Biochemist: The starting design is a nanobody against an RNA polymerase sigma-70 region 2 domain-containing protein from Planococcus.

Target: MTTDGQLLERLKFRDRTALESIYDEYYLLLWKACYRKFNDQAECERVLTEVFRQLWECPQQFSGDRRLVFYLIECTNNTMARLKRETQCQ

Nanobody: QWQLVESGGGLVQAGGSLRLSCTASGFTFSPALMGWYRQTAGNEREWVAFITRLGKTLYADSVKGRFTISRDNAKNTVYLQMNSLKPEDTAVYYCAAERSLGGGLSWGQGTPVTVSS

This is the structural model for those sequences.
Amino acid sequence: MTTDGQLLERLKFRDRTALESIYDEYYLLLWKACYRKFNDQAECERVLTEVFRQLWECPQQFSGDRRLVFYLIECTNNTMARLKRETQCQ
Amino acid sequence: QWQLVESGGGLVQAGGSLRLSCTASGFTFSPALMGWYRQTAGNEREWVAFITRLGKTLYADSVKGRFTISRDNAKNTVYLQMNSLKPEDTAVYYCAAERSLGGGLSWGQGTPVTVSS
């Protein structure tokens, strides 16, 4: 298993330290991607909080034929789009 | 509970250097994310640099190549080495730390940095 594969398996068994390891590995990559689009630190914090909440609550959604990073980026992009829509309607 | 204490600010001439430090106390675990923000008069705080527990770094474009962030996990201390300082770097610099995922940032009191021409 790859290092990411081992972390994701541990996460499926509710190992919280696996979540922290994924955060340590990927948070800044996702932050950079989010900040380039929002240019707003508070919005990026909201987006990434939601991404990691989904990872913790539904880790199966981050499993598949692709690497973990692809699912993390996809979730980040989808969350940015959802929260941007909510902000514009308010 | 959490306490962040910055030091190292002051007055420096353009082209000079300063090293800021910030110590987190009150806990046995290293913060997942530490970093530095800065704020000029009349503006919102802006991020400057982040560093993770594993030592991964990210810099704002305005400071990339001039500033270096580092941390000592055993001391729960983060450093910002600021080189080639410009008058535009004049700000109050805040240490920030996030201990838990989604818990938000804790802030220090700020340390003022003034860069004169």

How does it sit?

Structural biologist: The structures and the effects of mutations are all computed predictions for the interface, not measurements. Numbering is sequential along each chain, with no antibody scheme.

The nanobody lies against a helical surface. Its CDR1 meets target Y23 and Y27, while CDR2 covers target L28 and W31 and forms salt bridges with target D24 and E25. CDR3 reaches target L19 and Y23, and the framework touches target Y35 and Q41.

Biochemist: What happens in the first round, with L54→G in CDR2?

Structural biologist: It is computed to be highly favorable and becomes the baseline. Leucine rested against target D24, which glycine only grazes, and binder R53 loses its salt bridge to that aspartate. Removing a greasy side chain from beside a charge, or freeing the backbone, may outweigh that loss.

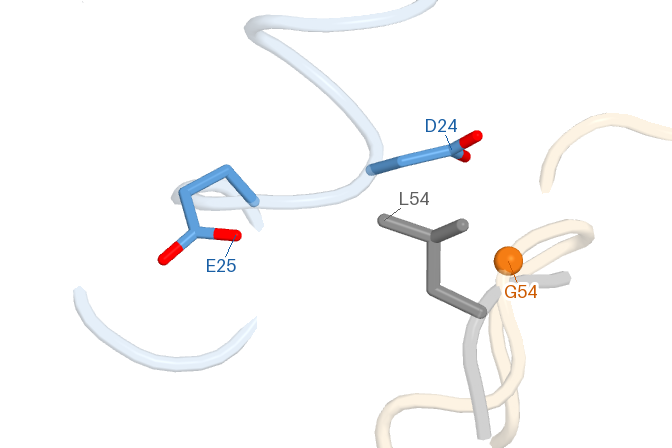
L54→G near target D24 and E25, with the old side chain gray, the new residue orange and target residues blue. These views use one predicted model apiece and draw its polar contacts as dashes; the text goes by what most predictions agree on, which may be fewer bonds.

Biochemist: What about E98→K in CDR3?

Structural biologist: That is expected to hurt, so glutamate stays. Lysine still lies against target Y23 but loses the hydrogen bond to it. Backbone hydrogen bonds to target Q41 and T49 also disappear, suggesting that the charge reversal disturbs more than one site.

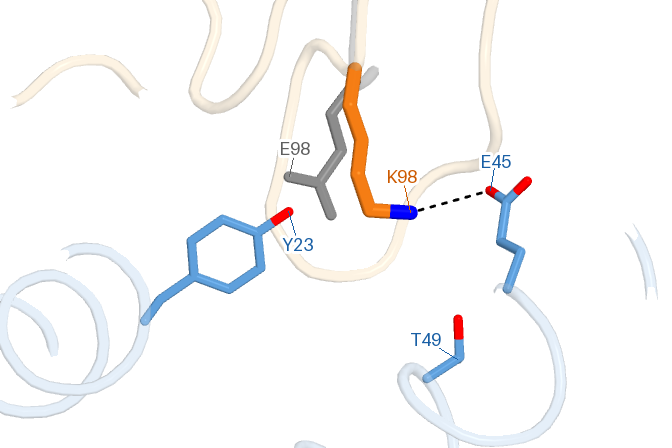
E98→K with target Y23, E45 and T49.

Biochemist: And L105→R, further along CDR3?

Structural biologist: It outperforms the baseline in silico and is carried forward. Leucine merely leaned on target E45, whereas arginine keeps that contact and adds a salt bridge. The charge pairing probably compensates for losses elsewhere, including binder G102's backbone hydrogen bond to target T49.

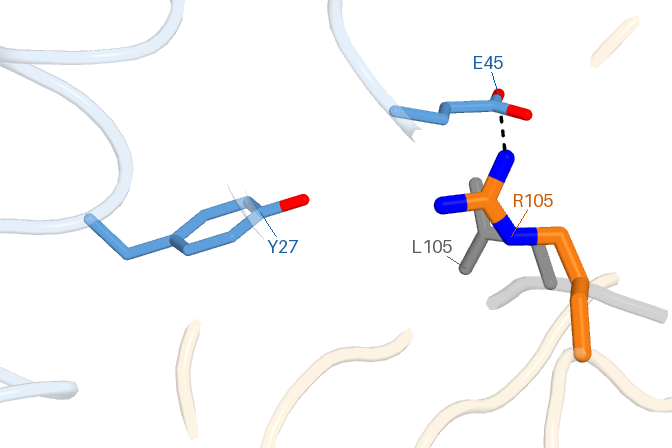
L105→R with target Y27 and E45.

Biochemist: How does S100→L fare in the same loop?

Structural biologist: It is computed to be about neutral and isn't kept. Serine hydrogen-bonds to target E20 and touches target Y23. Leucine gives up the bond but spreads across target R16, L19, E20 and Y23. Other contacts come and go, so the gains and losses may cancel.

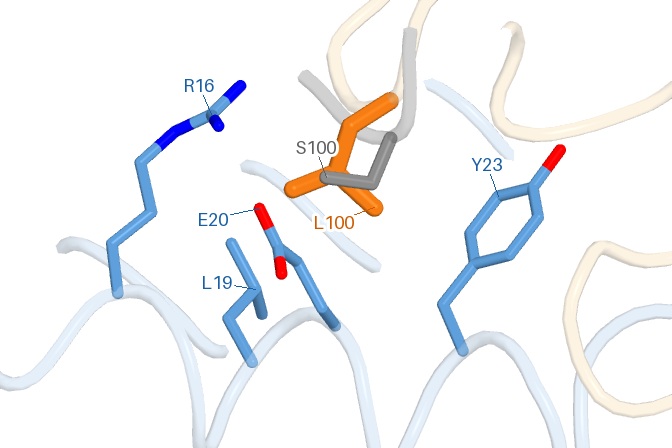
S100→L with target R16, L19, E20 and Y23.

Biochemist: And S100→K?

Structural biologist: It performs about the same in silico, so serine remains. Lysine makes no lasting contact with the target, but binder T52 and R53 gain hydrogen bonds to target D24, perhaps making up for serine's lost interactions.

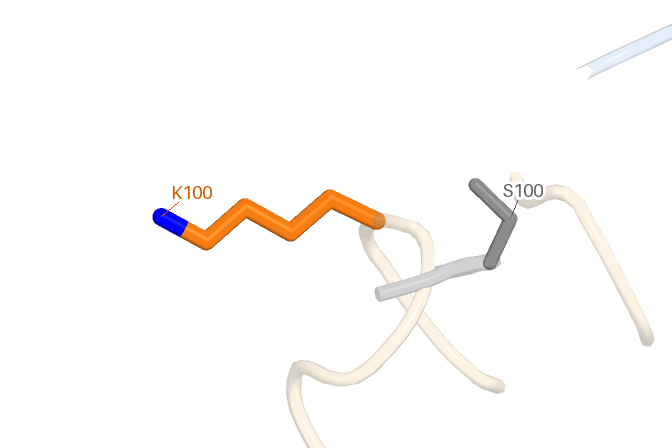
S100→K, with the old binder laid onto the new pose and no target residue close enough to draw.

Biochemist: What does R105→W do?

Structural biologist: This variant is expected to be a much weaker binder. Tryptophan still touches target E45 but cannot form arginine's salt bridge, which suggests that bulk is no substitute for charge here.

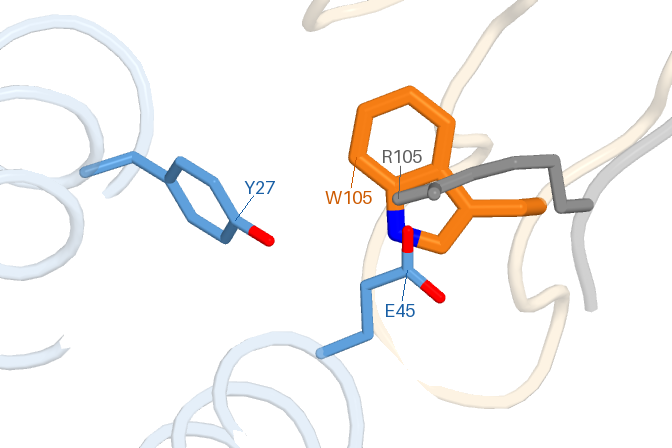
R105→W with target Y27 and E45.

Biochemist: What about L33→I in CDR1?

Structural biologist: It underperforms the baseline by a wide margin in silico. Both side chains lie against target Y23 and Y27, so the contacts don't explain it. Isoleucine branches closer to the backbone and might fit less comfortably.

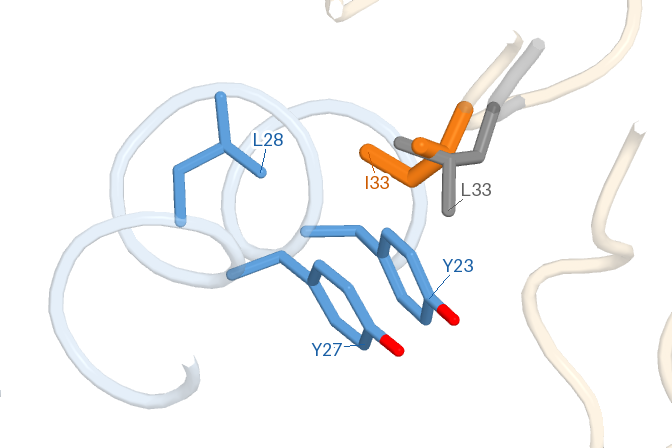
L33→I with target Y23, Y27 and L28.

Biochemist: And L58→M in CDR2?

Structural biologist: That mutation is computed to be highly unfavorable. Methionine meets target L28, W31 and K32 just as leucine does, leaving no obvious cause. Possibly this patch suits a compact, branched side chain better than a long, flexible one.

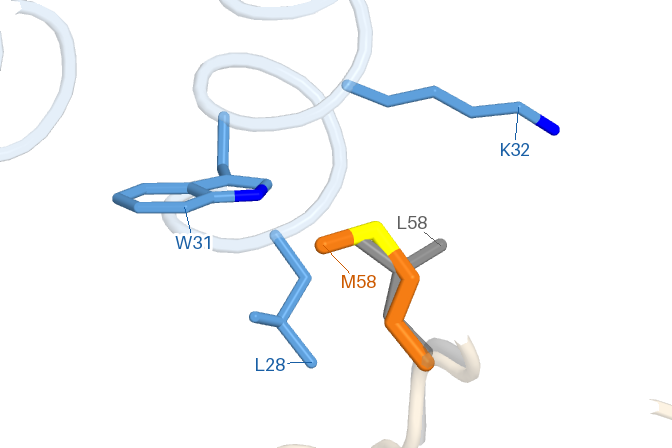
L58→M with target L28, W31 and K32.

Biochemist: Back in CDR1, how does L33→P do?

Structural biologist: It is expected to hurt, and leucine stays. Proline keeps the contact with target Y27 but trades target Y23 for L28. Although binder P31 picks up target E20 and Y23, binder W47 loses its backbone hydrogen bond to target Q41. Proline's rigid ring may shift how the loop sits.

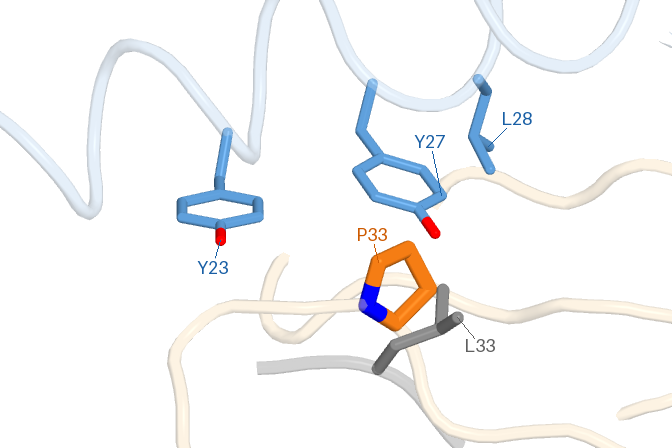
L33→P with target Y23, Y27 and L28.

Biochemist: What comes of K56→V in CDR2?

Structural biologist: A much weaker binder is expected. Lysine lies along target D24 and E25, forming a salt bridge with the latter. With valine the bridge is gone and the nanobody adopts a different pose, in which this residue meets target E25, Y26 and V69. The charge may help set the orientation.

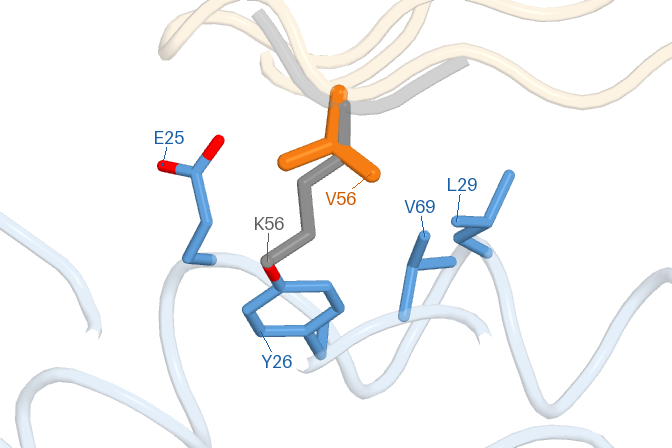
K56→V with target E25, Y26, L29 and V69, the old binder laid onto the new pose.

Biochemist: And R105→P in CDR3?

Structural biologist: It is computed to be strongly unfavorable. Proline touches target E45 without the salt bridge, and binder W47 loses its packing against target Q41. Leucine, tryptophan and proline all trail arginine, pointing to the positive charge as the useful feature.

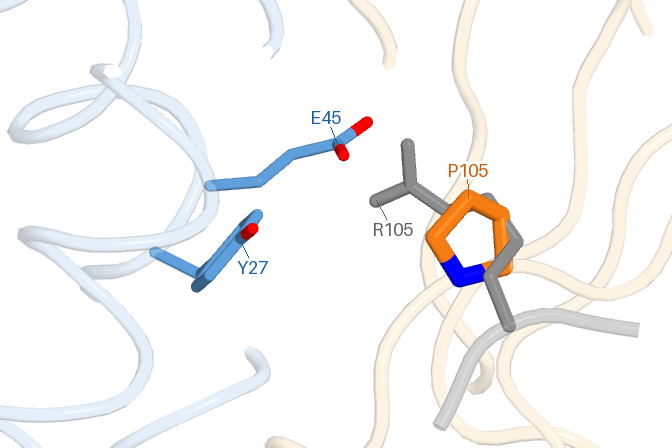
R105→P with target Y27 and E45.

Biochemist: How about K56→Q?

Structural biologist: It underperforms badly in silico. The pose changes, and glutamine rests on target Y26 instead of target D24 and E25. As with valine, the salt bridge is missing, so polarity without charge seems insufficient.

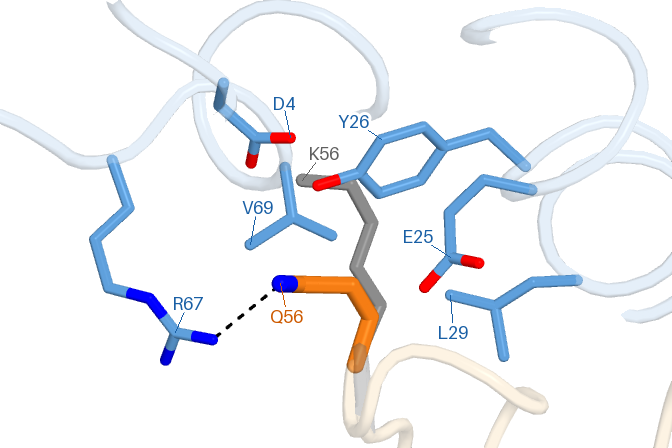
K56→Q with target residues including E25, Y26 and V69, the old binder laid onto the new pose.

Biochemist: What does F50→V do in CDR2?

Structural biologist: It is expected to hurt, so phenylalanine stays. The aromatic ring spans target L28 and W31, while valine reaches only the leucine. Binder R53 regains its salt bridge to target D24, apparently too little to offset the packing lost here and at target Q41 and E45.

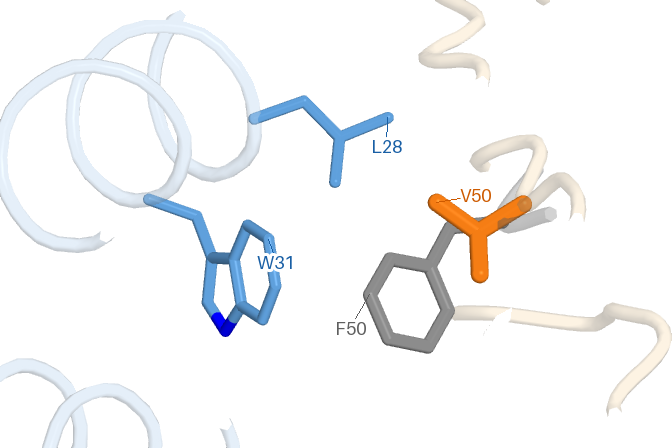
F50→V with target L28 and W31.

Biochemist: And G103→P in CDR3?

Structural biologist: It is computed to be favorable and joins the baseline. Neither residue has a persistent target contact, and the only new encounter puts binder R99 near the like-charged target R16, so the contacts don't account for the gain. Proline may stiffen the loop in a useful shape.

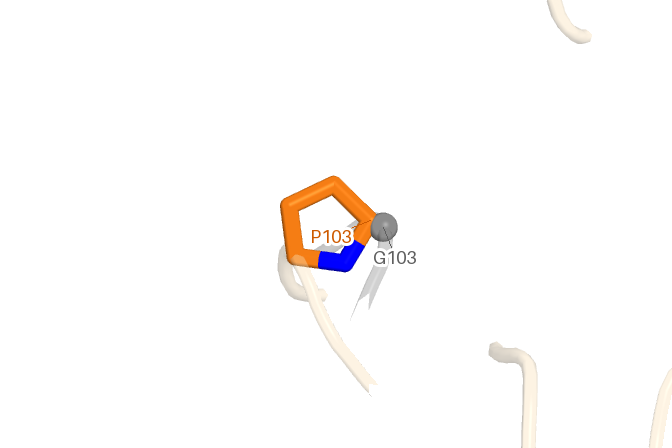
G103→P, with the old binder laid onto the new pose and no target residue close enough to draw.

Biochemist: What happens with L58→R in CDR2?

Structural biologist: It is expected to hurt greatly. Leucine sits against target L28, W31 and K32, but with arginine the nanobody cannot be placed reliably. A positive charge may be unwelcome on a hydrophobic patch beside a lysine.

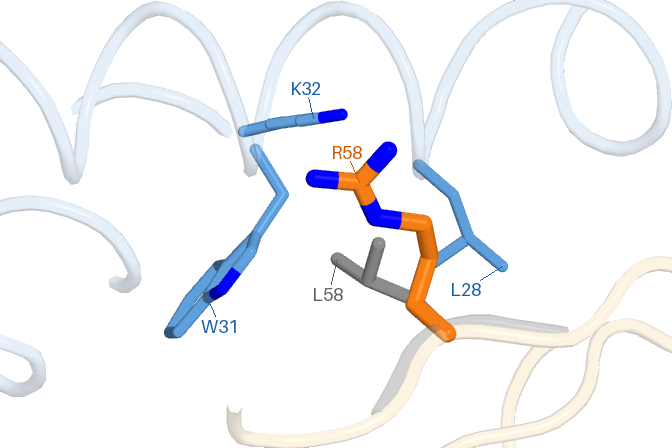
L58→R with target L28, W31 and K32, the variant laid onto the earlier design's pose.

Biochemist: And L58→D?

Structural biologist: It underperforms heavily in silico, so leucine stays. The pose is again too uncertain to assign contacts. Aspartate could in principle pair with target K32, but losing leucine's hydrophobic fit against target L28 and W31 probably matters more.

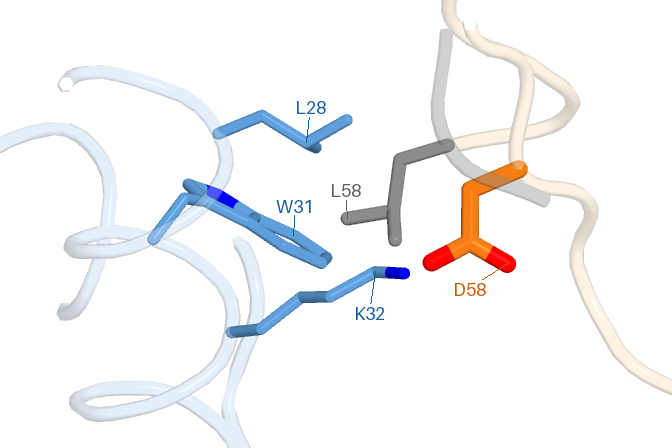
L58→D with target L28, W31 and K32.

Biochemist: Which design comes out best overall?

Structural biologist: The one carrying L54→G + G103→P + L105→R. It is expected to be a much stronger binder than the starting design, and its interface is predicted with confidence.

Its sequence: QWQLVESGGGLVQAGGSLRLSCTASGFTFSPALMGWYRQTAGNEREWVAFITRGGKTLYADSVKGRFTISRDNAKNTVYLQMNSLKPEDTAVYYCAAERSLGPGRSWGQGTPVTVSS

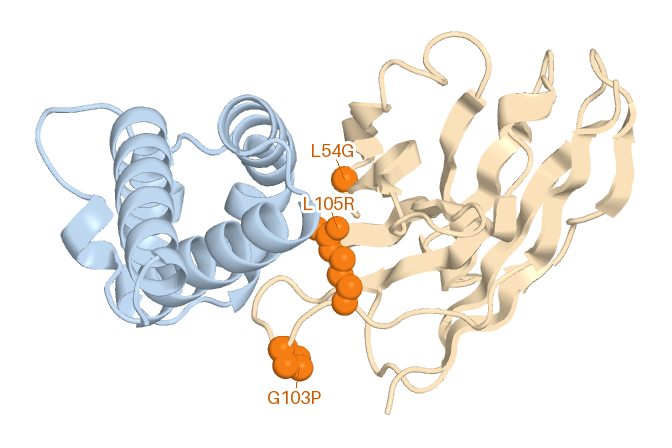
The whole final complex, with the target pale blue, the binder pale orange and side chains that differ from the start as orange spheres.

Biochemist: So what does this target want from a binder?

Structural biologist: The predictions favor a closely fitted hydrophobic center flanked by positive charges. In the center, they prefer aromatic F50 and leucine at binder position 58 over target L28 and W31, with binder L33 against target Y23 and Y27. On the flanks, binder K56 pairs with target E25, and binder R105 with target E45.

They also favor glycine at binder position 54, whose backbone hydrogen-bonds to target D24 in the final design, proline at binder position 103, and glutamate over lysine at 98. Binder position 100 is more tolerant, accepting serine, leucine or lysine about equally.

The predictions argue against removing the charge from binder K56 or R105, shrinking its F50, or putting a charge at its position 58 or proline at 33. Even the conservative L33→I and L58→M are computed to be very costly, so keeping the same contacts does not guarantee the same fit.